The target is the bacterial large ribosomal subunit protein bL12.

Target sequence: MSNEQTPVEVPDRFKALVDSIEKLSVLDLAELVKVLEAKFGVSAAAPVAMAAPAAGVVSAGDVVEEKSSFNVELAEAGPNKIAVIKAVREVTGKGLKDAKDLVDSAPKVLKEGATKQEAEEMKKKLEEAGAKVNLK

Starting antibody Fv, numbered sequentially along each chain: VH: EVQLVQSGAEVKKPGASVKVSCKASGYSLTFAFIHWVRQAPGQGLEWIGYINLFLGQTTYRRKFQGRVTMTADTSTSTVYMELSSLRSEDTAVYYCARNRLGIDPGYLAYWGQGTLVTVSS VL: DVQVTQSPSSLSASVGDRVTITCRSSQSLDEDLAGLLLSWYLHKPGKAPQLLIYEASNRASGVPDRFSGSGSGTDFTLTISSLQPEDFATYYCQQEDDNISTFGQGTKVEIK

In silico complex, binder last:
């Protein structure tokens, strides 16, 4: 199963560090990258993907989750429908009746193309009201 | 503390446009709705429309559709309302107002100080 | 568009009086949502309006308990149980329908 990936040669002085980094969860790796960017004032652009003979690289999929946009889906309204309707109105800008219709139509995508920060803020607001929310 | 500070009074001729600013300060404005309401001399409050700062989406009362434009500059936390083709009956105090977080976007908990716009020939 | 009518348009009252103002919508709103769309404001000349009541019956922060709101369907009421000198003002209800907000024409409360 050849692919277009080529192995990256790791200098000896970095091998232990790279091994440790490869063992991190994708969430931990993303946070580490942000810490390093802040500490050194630079932006890391290099992909973390390994040449992949093994399924163990699947967790690196979080680098893909750093994409610039997300779809915010209301999966379920939960038991507190009125609170969720108010939250949906707040995050979508729609009137109260339109927000009720969206909640009644769950599962429903509420916003396409949200930034990571926007999607997480919407998810937090909606989940505080008792909804189940998917970020895609 | 949430504060809304509006631009100063304006005098305009009929047919001109006016652009009023509303600078918001305080906590996060991420989900804020900024409404515009006016009061002409001797008249009641008249709702013009709002802008949703999260989406940049606007909703205007039909009477103002085609003459009003609301915009936001999120980097400066400033919302603008531009009203074109001014007539003498557009003379009014114009208020910006916003909702309180955790309460329905339609309720106007915080108000700017008002901006007098005078349209005279 | 929903028409919102307040009654009365003006009234004269003395300090200590009970004052009742009604707000009526021209059409019935979704019954499950109607109270969620109605608010009351106080407005004095030269000052910005002040939110008094939201969701038909909830007092806004700092609003004295002499102010109360009630009602459902098309009919809503603001009550001032014992009028104080600072309560002489114009009162507005606000109702939303289809993302469009409408203020009532106002009720001016004057000292007798």
């Amino acid at each position: 199963m050849s692919n277009e990936q080529t192995p990256v040669e790791v200098p000896d002085r970095f091998k232990a560090l790279v091994d440790s980094i490869e063992k991190l969860s994708v969430l931990d790796l993303a946070e580490l990258v942000k810490v390093l960017e802040a500490k050194f004032g630079v932006s890391a652009a290099a992909p973390v993907a390994m040449a992949a003979p093994a399924a163990g690289v699947v967790s690196a999929g979080d680098v893909v989750e750093e994409k610039s946009s997300f779809n915010v889906e209301l999966a379920e309204a939960g038991p507190n429908k009125i609170a969720v309707i108010k939250a949906v109105r707040e995050v979508t800008g729609k009137g109260l009746k339109d927000a009720k219709d969206l909640v009644d139509s769950a599962p429903k995508v509420l916003k396409e193309g949200a930034t990571k920060q926007e999607a997480e803020e919407m998810k937090k607001k909606l989940e505080e009201a008792g909804a189940k929310v998917n970020l895609k | 503390e949430v504060q809304l500070v509006q631009s100063g009074a304006e005098v305009k001729k009929p047919g001109a446009s006016v652009k009023v600013s509303c600078k918001a300060s305080g906590y996060s404005l991420t989900f804020a709705f900024i409404h515009w309401v006016r009061q002409a001399p001797g008249q009641g409050l008249e709702w013009i429309g709002y802008i949703n700062l999260f989406l940049g989406q606007t909703t205007y009362r039909r009477k103002f559709q085609g003459r009003v434009t609301m915009t936001a500059d999120t980097s400066t936390s400033t919302v603008y309302m531009e009203l074109s083709s001014l007539r003498s009956e557009d003379t009014a105090v114009y208020y910006c107002a916003r909702n309180r977080l955790g309460i329905d976007p339609g309720y106007l908990a915080y108000w700017g100080q008002g901006t007098l716009v005078t349209v005279s020939s | 568009d929903v028409q919102v009518t307040q009654s009365p348009s003006s009234l004269s009252a003395s300090v200590g009086d009970r004052v009742t103002i009604t707000c009526r919508s021209s059409q019935s709103l979704d019954e499950d949502l109607a109270g969620l769309l109605l608010s009351w404001y106080l407005h004095k000349p030269g000052k910005a309006p002040q939110l008094l009541i939201y969701e038909a019956s909830n007092r806004a922060s700092g609003v004295p308990d002499r102010f109360s709101g009630s009602g459902s369907g098309t009919d809503f009421t603001l009550t001032i149980s014992s009028l104080q000198p600072e309560d002489f003002a114009t009162y507005y209800c606000q109702q939303e329908d289809d993302n469009i907000s409408t203020f009532g024409q106002g009720t001016k409360v004057e000292i007798k």

All structures and effects on binding described here are computed by a structure prediction model, and none is measured in the laboratory.

## Step 1: VH Phe31Tyr

VH Phe31, in CDR-H1, lies against target Glu90, Val91, Glu121 and Lys125, and Phe31Tyr adds a hydroxyl to its ring. In terms of predicted binding, this is neither a gain nor a loss relative to the starting design, which remains the baseline. Tyr31 hydrogen-bonds to Glu121 and stays against Lys125 but leaves Glu90 and Val91, while VH Phe54 loses target Glu118. The new bond may simply offset the lost packing.

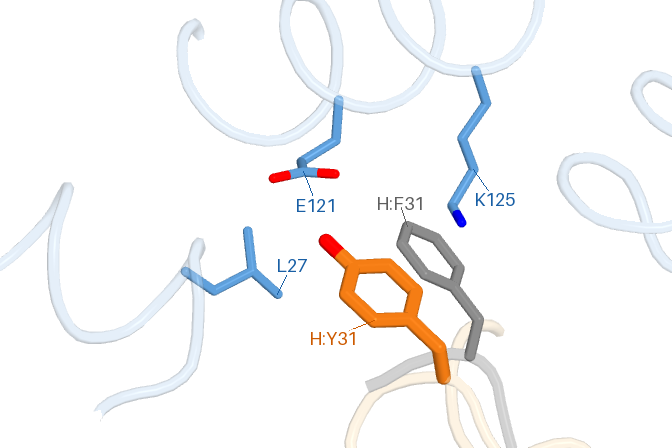
VH Phe31Tyr, with the old side chain in gray, the new one in orange, and target Leu27, Glu121 and Lys125 in blue. The close-ups each come from a single predicted structure, whose polar contacts are dashed; some don't hold up in repeat predictions, and the text doesn't count them.

## Step 2: VL Leu33Trp and Leu36Tyr

Two CDR-L1 leucines become aromatic. VL Leu33 contacts target Leu96, Lys97 and Lys100, and VL Leu36 contacts target Ile82 and Leu96. The variant is predicted to bind about as strongly as the baseline and is not kept. Trp33 covers target Ile82, Ile85, Leu96 and Lys100, while Tyr36 meets Ile82 and Lys86. Leucines apparently serve this partly hydrophobic patch as well as larger rings do.

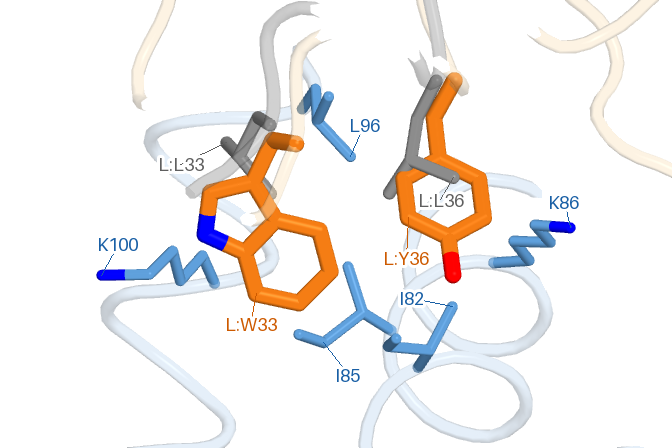
VL Leu33Trp and Leu36Tyr with target Ile82, Ile85, Lys86, Leu96 and Lys100.

## Step 3: VL Glu55Arg

VL Glu55, in CDR-L2, forms a salt bridge with Lys86 on a target helix, and Glu55Arg reverses its charge. The computed effect on binding is detrimental, so the baseline stands. The variant cannot be placed on the target with confidence, leaving its contacts unknown. A likely cause is that attraction to Lys86 gives way to repulsion.

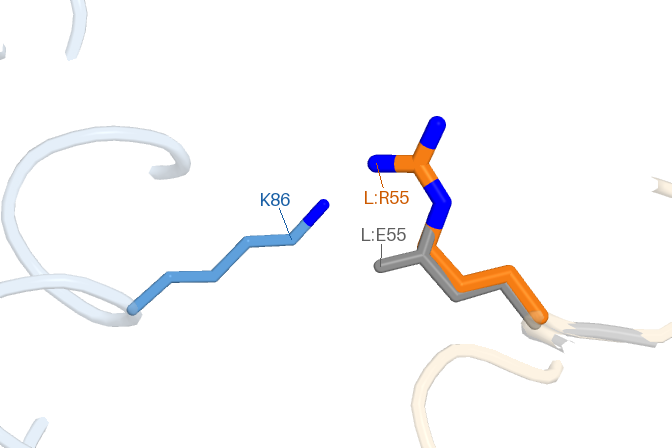
VL Glu55Arg, overlaid on the baseline pose, with target Lys86.

## Step 4: VH Thr30Ser and Phe54Asn

Both substitutions shrink a side chain. VH Thr30, in CDR-H1, only grazes target Glu121, whereas VH Phe54, in CDR-H2, rests on target Val91, Glu118 and Met122. Predicted binding holds, and the baseline is unchanged. Neither Ser30 nor Asn54 keeps a persistent target contact. The ring at position 54 may thus contribute less than its packing suggests, although the two changes are not separated.

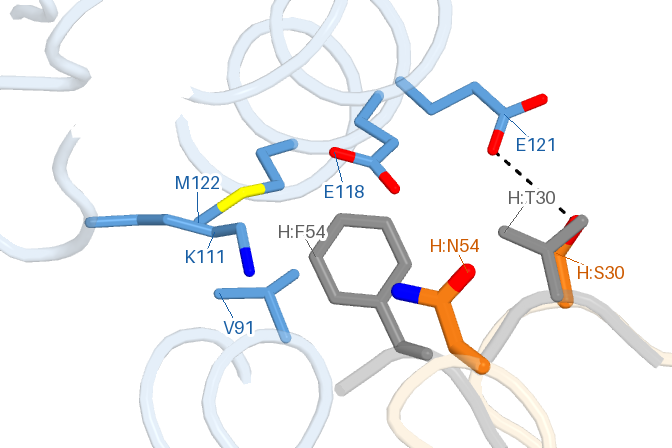
VH Thr30Ser and Phe54Asn with target Val91, Lys111, Glu118, Glu121 and Met122.

## Step 5: VH Phe54Lys and VL Glu96Trp

VH Phe54Lys puts a positive charge where the ring meets target Val91, Glu118 and Met122. VL Glu96Trp, in CDR-L3, replaces an acid that pairs with target Arg89. In the model, the combination appears to impair binding, and it is dropped. No reliable pose emerges. The lost salt bridge, the bulk of tryptophan or the added charge could each be responsible.

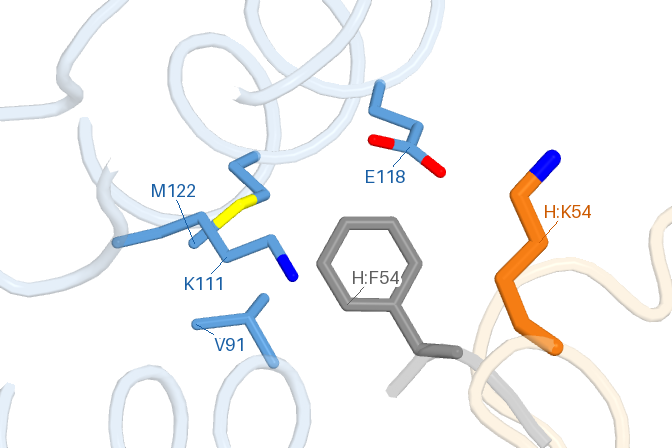
VH Phe54Lys with target Val91, Lys111, Glu118 and Met122.

## Step 6: VH Thr30Ser and Phe54Trp

VH Thr30Ser again trims the residue that brushes target Glu121, while VH Phe54Trp enlarges the ring lying on target Val91, Glu118 and Met122. The binder is expected to show parity in affinity with the baseline, and neither change is retained. Ser30 and Trp54 have the same partners as the residues they replace. Together with step 4, this suggests that side-chain size matters little at position 54.

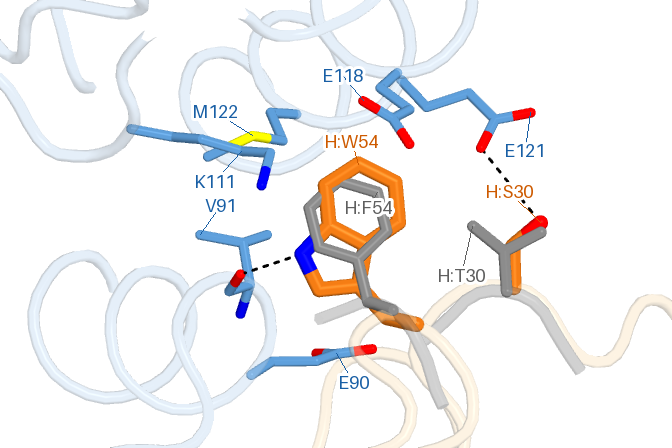
VH Thr30Ser and Phe54Trp with target residues including Val91, Glu118, Glu121 and Met122.

## Step 7: VH Pro105Thr

VH Pro105, in CDR-H3, sits against target Arg89 and Glu90, and Pro105Thr exchanges its ring for a small polar side chain. For predicted binding, this is neither an advance nor a setback, so proline stays. Thr105 hydrogen-bonds to Arg89 in place of the earlier packing, plausibly an even trade.

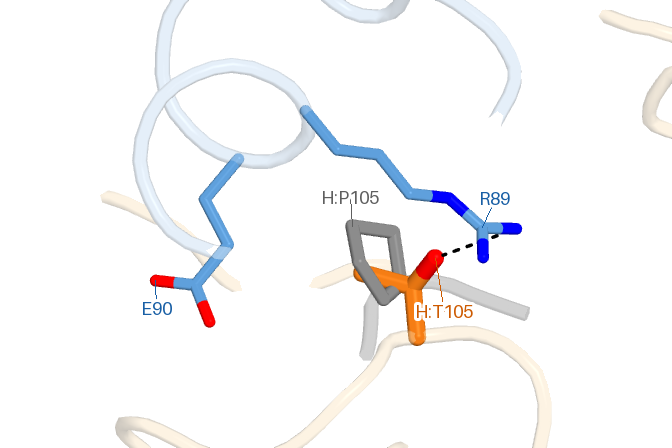
VH Pro105Thr with target Arg89 and Glu90.

## Step 8: VL Asp30Gln

VL Asp30Gln removes a negative charge from a CDR-L1 residue in marginal contact with target Lys100. The variant probably binds as strongly as the baseline, according to the model, and is set aside. Gln30 is just as loosely associated with Lys100, so the position seems too peripheral for this change to matter.

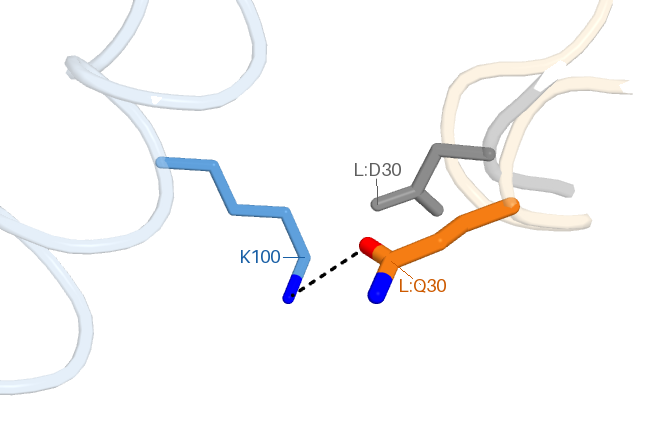
VL Asp30Gln with target Lys100.

## Step 9: VL Asp32Glu

VL Asp32, also in CDR-L1, scarcely reaches target Lys100, and Asp32Glu lengthens it by a methylene. The modelled effect on binding is neutral, and aspartate stays. Glu32 nevertheless packs against target Lys81 and Lys100 and forms salt bridges with them. Elsewhere, VH Phe54 trades target Glu118 for Glu121, and target Gly93 gains a backbone hydrogen bond from VL Asn99 but loses VH Phe33. Surface salt bridges often do little more than repay the cost of displacing water, which may apply here.

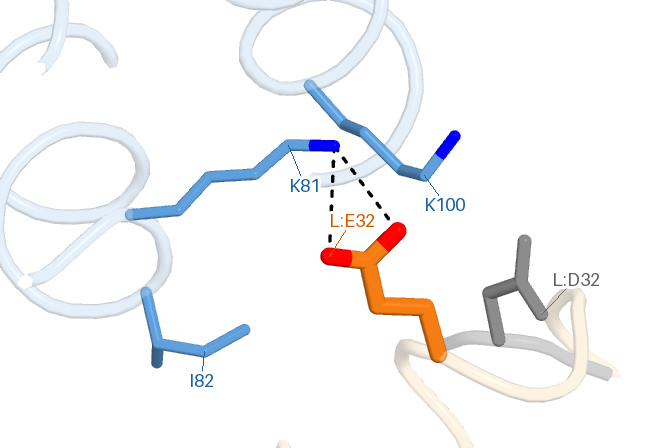
VL Asp32Glu with target Lys81, Ile82 and Lys100.

## Step 10: VH Leu101Pro

VH Leu101Pro places a proline in CDR-H3, where leucine makes only glancing contact with target Glu90. Predicted binding improves greatly, and the variant becomes the baseline. Pro101 has no stable contact with the target, but packing appears elsewhere: VH Phe33 with target Arg89, VH Phe54 with target Glu121, and VH Gln57 with target Gly93. Because proline restricts the backbone, it may favor a loop shape that seats the neighboring loops better.

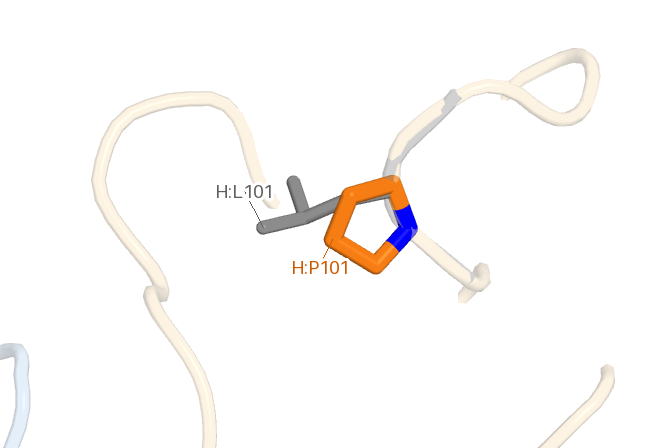
VH Leu101Pro, with no target residue near enough to be drawn.

## Step 11: VH Phe54Arg and Leu55Asp

Two hydrophobic CDR-H2 residues become charged. In the new baseline, VH Phe54 contacts target Val91, Glu118, Glu121 and Met122, and VH Leu55 contacts target Thr92 and Lys111. The pair appears to impair predicted binding severely and is discarded.

Arg54 hydrogen-bonds to the backbone of Val91 and Thr92 but lies close to the positive charge of Lys111, and Asp55 finds no lasting partner. VH Phe33 loses target Arg89, while target Gly93 loses its hydrogen bond with VH Tyr50 and its packing with VH Asn52. Repulsion would also fit the result with lysine in step 5, but neither step isolates position 54, and removing Leu55 may matter as much.

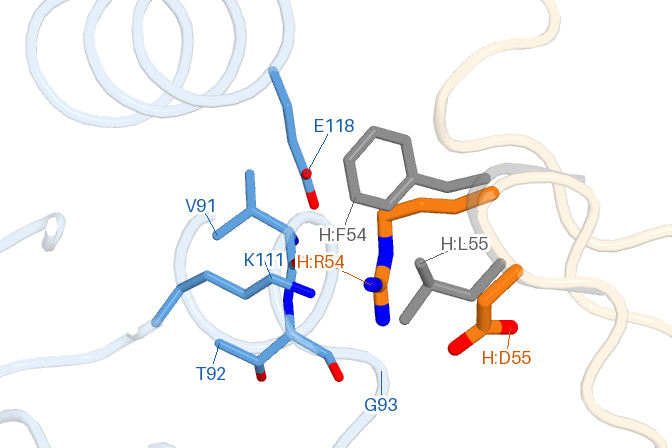
VH Phe54Arg and Leu55Asp with target Val91, Thr92, Gly93, Lys111 and Glu118.

## Step 12: VH Asn52Gln and Asp104Ser

VH Asn52Gln extends a CDR-H2 amide that lies against target Gly93. VH Asp104Ser, in CDR-H3, removes an acid that forms a salt bridge with target Arg89. After these substitutions, the binder shows a predicted gain in affinity, and both join Pro101 in the baseline.

Gln52 stays on Gly93 and hydrogen-bonds to the backbone of target Glu90 and Val91. Ser104 holds Arg89 through a hydrogen bond, and VH Phe54 loses target Val91 and Glu121. The longer amide may help by reaching backbone groups near the end of the target helix, but the gain can be assigned only to the pair.

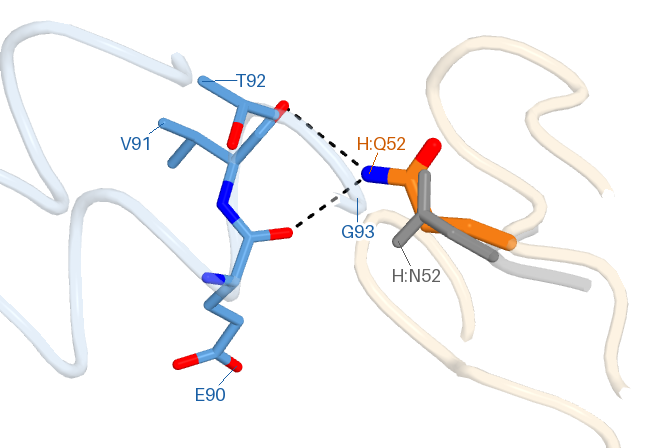
VH Asn52Gln with target Glu90, Val91, Thr92 and Gly93.

## Step 13: VL Glu96Thr and Asn99Ser

Two CDR-L3 residues are shortened: VL Glu96, the salt-bridge partner of target Arg89, and VL Asn99, which now rests against target Gly95. In terms of predicted binding, this is a step backward, and the baseline is kept. Thr96 hardly reaches Arg89, and Ser99 only skims the target loop from Gly93 to Gly95. Losing the salt bridge is a plausible cause, consistent with step 5, although looser contact with the loop may contribute.

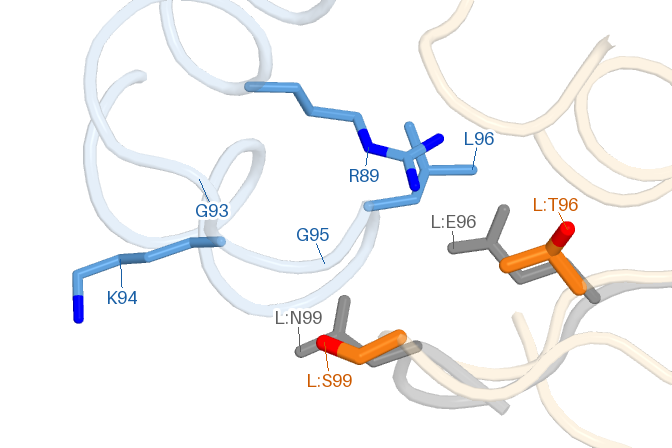
VL Glu96Thr and Asn99Ser with target Arg89, Gly93, Lys94, Gly95 and Leu96.

## Step 14: VH Tyr107Thr

VH Tyr107Thr removes a CDR-H3 ring that has no sustained contact with the target. The variant is predicted to bind more strongly and becomes the baseline. Thr107 does not engage the target either, but the backbone of VH Gly102 gains a hydrogen bond to target Lys86, and VH Thr30 settles against target Glu121. The smaller side chain may let CDR-H3 adjust its fit.

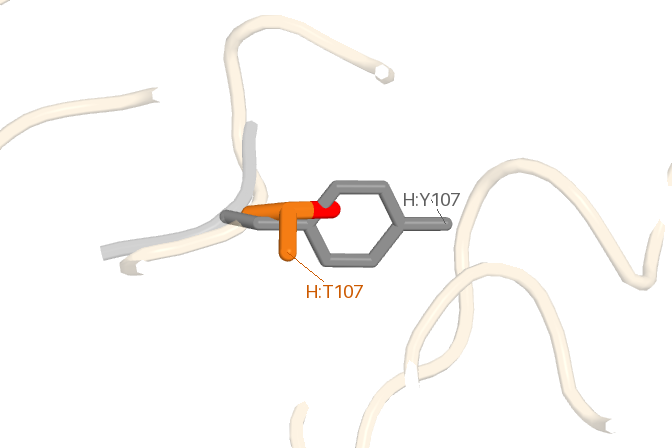
VH Tyr107Thr, with no target residue close enough to appear.

## The final design

The best design carries VH Asn52Gln, Leu101Pro, Asp104Ser and Tyr107Thr, with VL unchanged. It is predicted to bind far better than the starting design, and its interface is modelled with confidence.

Final sequence: VH: EVQLVQSGAEVKKPGASVKVSCKASGYSLTFAFIHWVRQAPGQGLEWIGYIQLFLGQTTYRRKFQGRVTMTADTSTSTVYMELSSLRSEDTAVYYCARNRPGISPGTLAYWGQGTLVTVSS VL: DVQVTQSPSSLSASVGDRVTITCRSSQSLDEDLAGLLLSWYLHKPGKAPQLLIYEASNRASGVPDRFSGSGSGTDFTLTISSLQPEDFATYYCQQEDDNISTFGQGTKVEIK

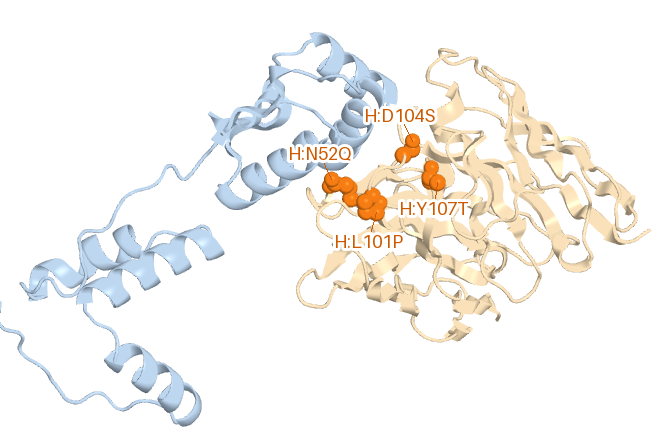
The final complex, with the target in pale blue, the binder in pale orange, and side chains that differ from the start as orange spheres.

## What the target wants from a binder

The predictions favor glutamates at VL 55 and VL 96, opposite target Lys86 and Arg89. Hydrophobic packing accompanies these salt bridges. VL Leu33, Leu36 and Leu37 gather around target Leu96, while VH Phe31, Phe33, Phe54 and Leu55 cover target Glu90 to Gly93 and the helix bearing Met122. Larger aromatics at VH 31, VH 54, VL 33 and VL 36 bring no computed benefit.

The preferred design also uses amide side chains to bond with the target backbone, VH Gln52 at Glu90 and VL Asn99 at Gly93. In CDR-H3, the predictions favor proline at VH 101 and threonine at VH 107, probably for their influence on loop shape. Serine at VH 104 and glutamine at VH 52 are supported only as a pair.

The predictions disfavor reversing the charge at VL 55. On the less certain evidence of paired substitutions, they also argue against replacing VL Glu96, placing a positive charge at VH 54 near target Lys111, or exchanging VH Leu55 for an acid.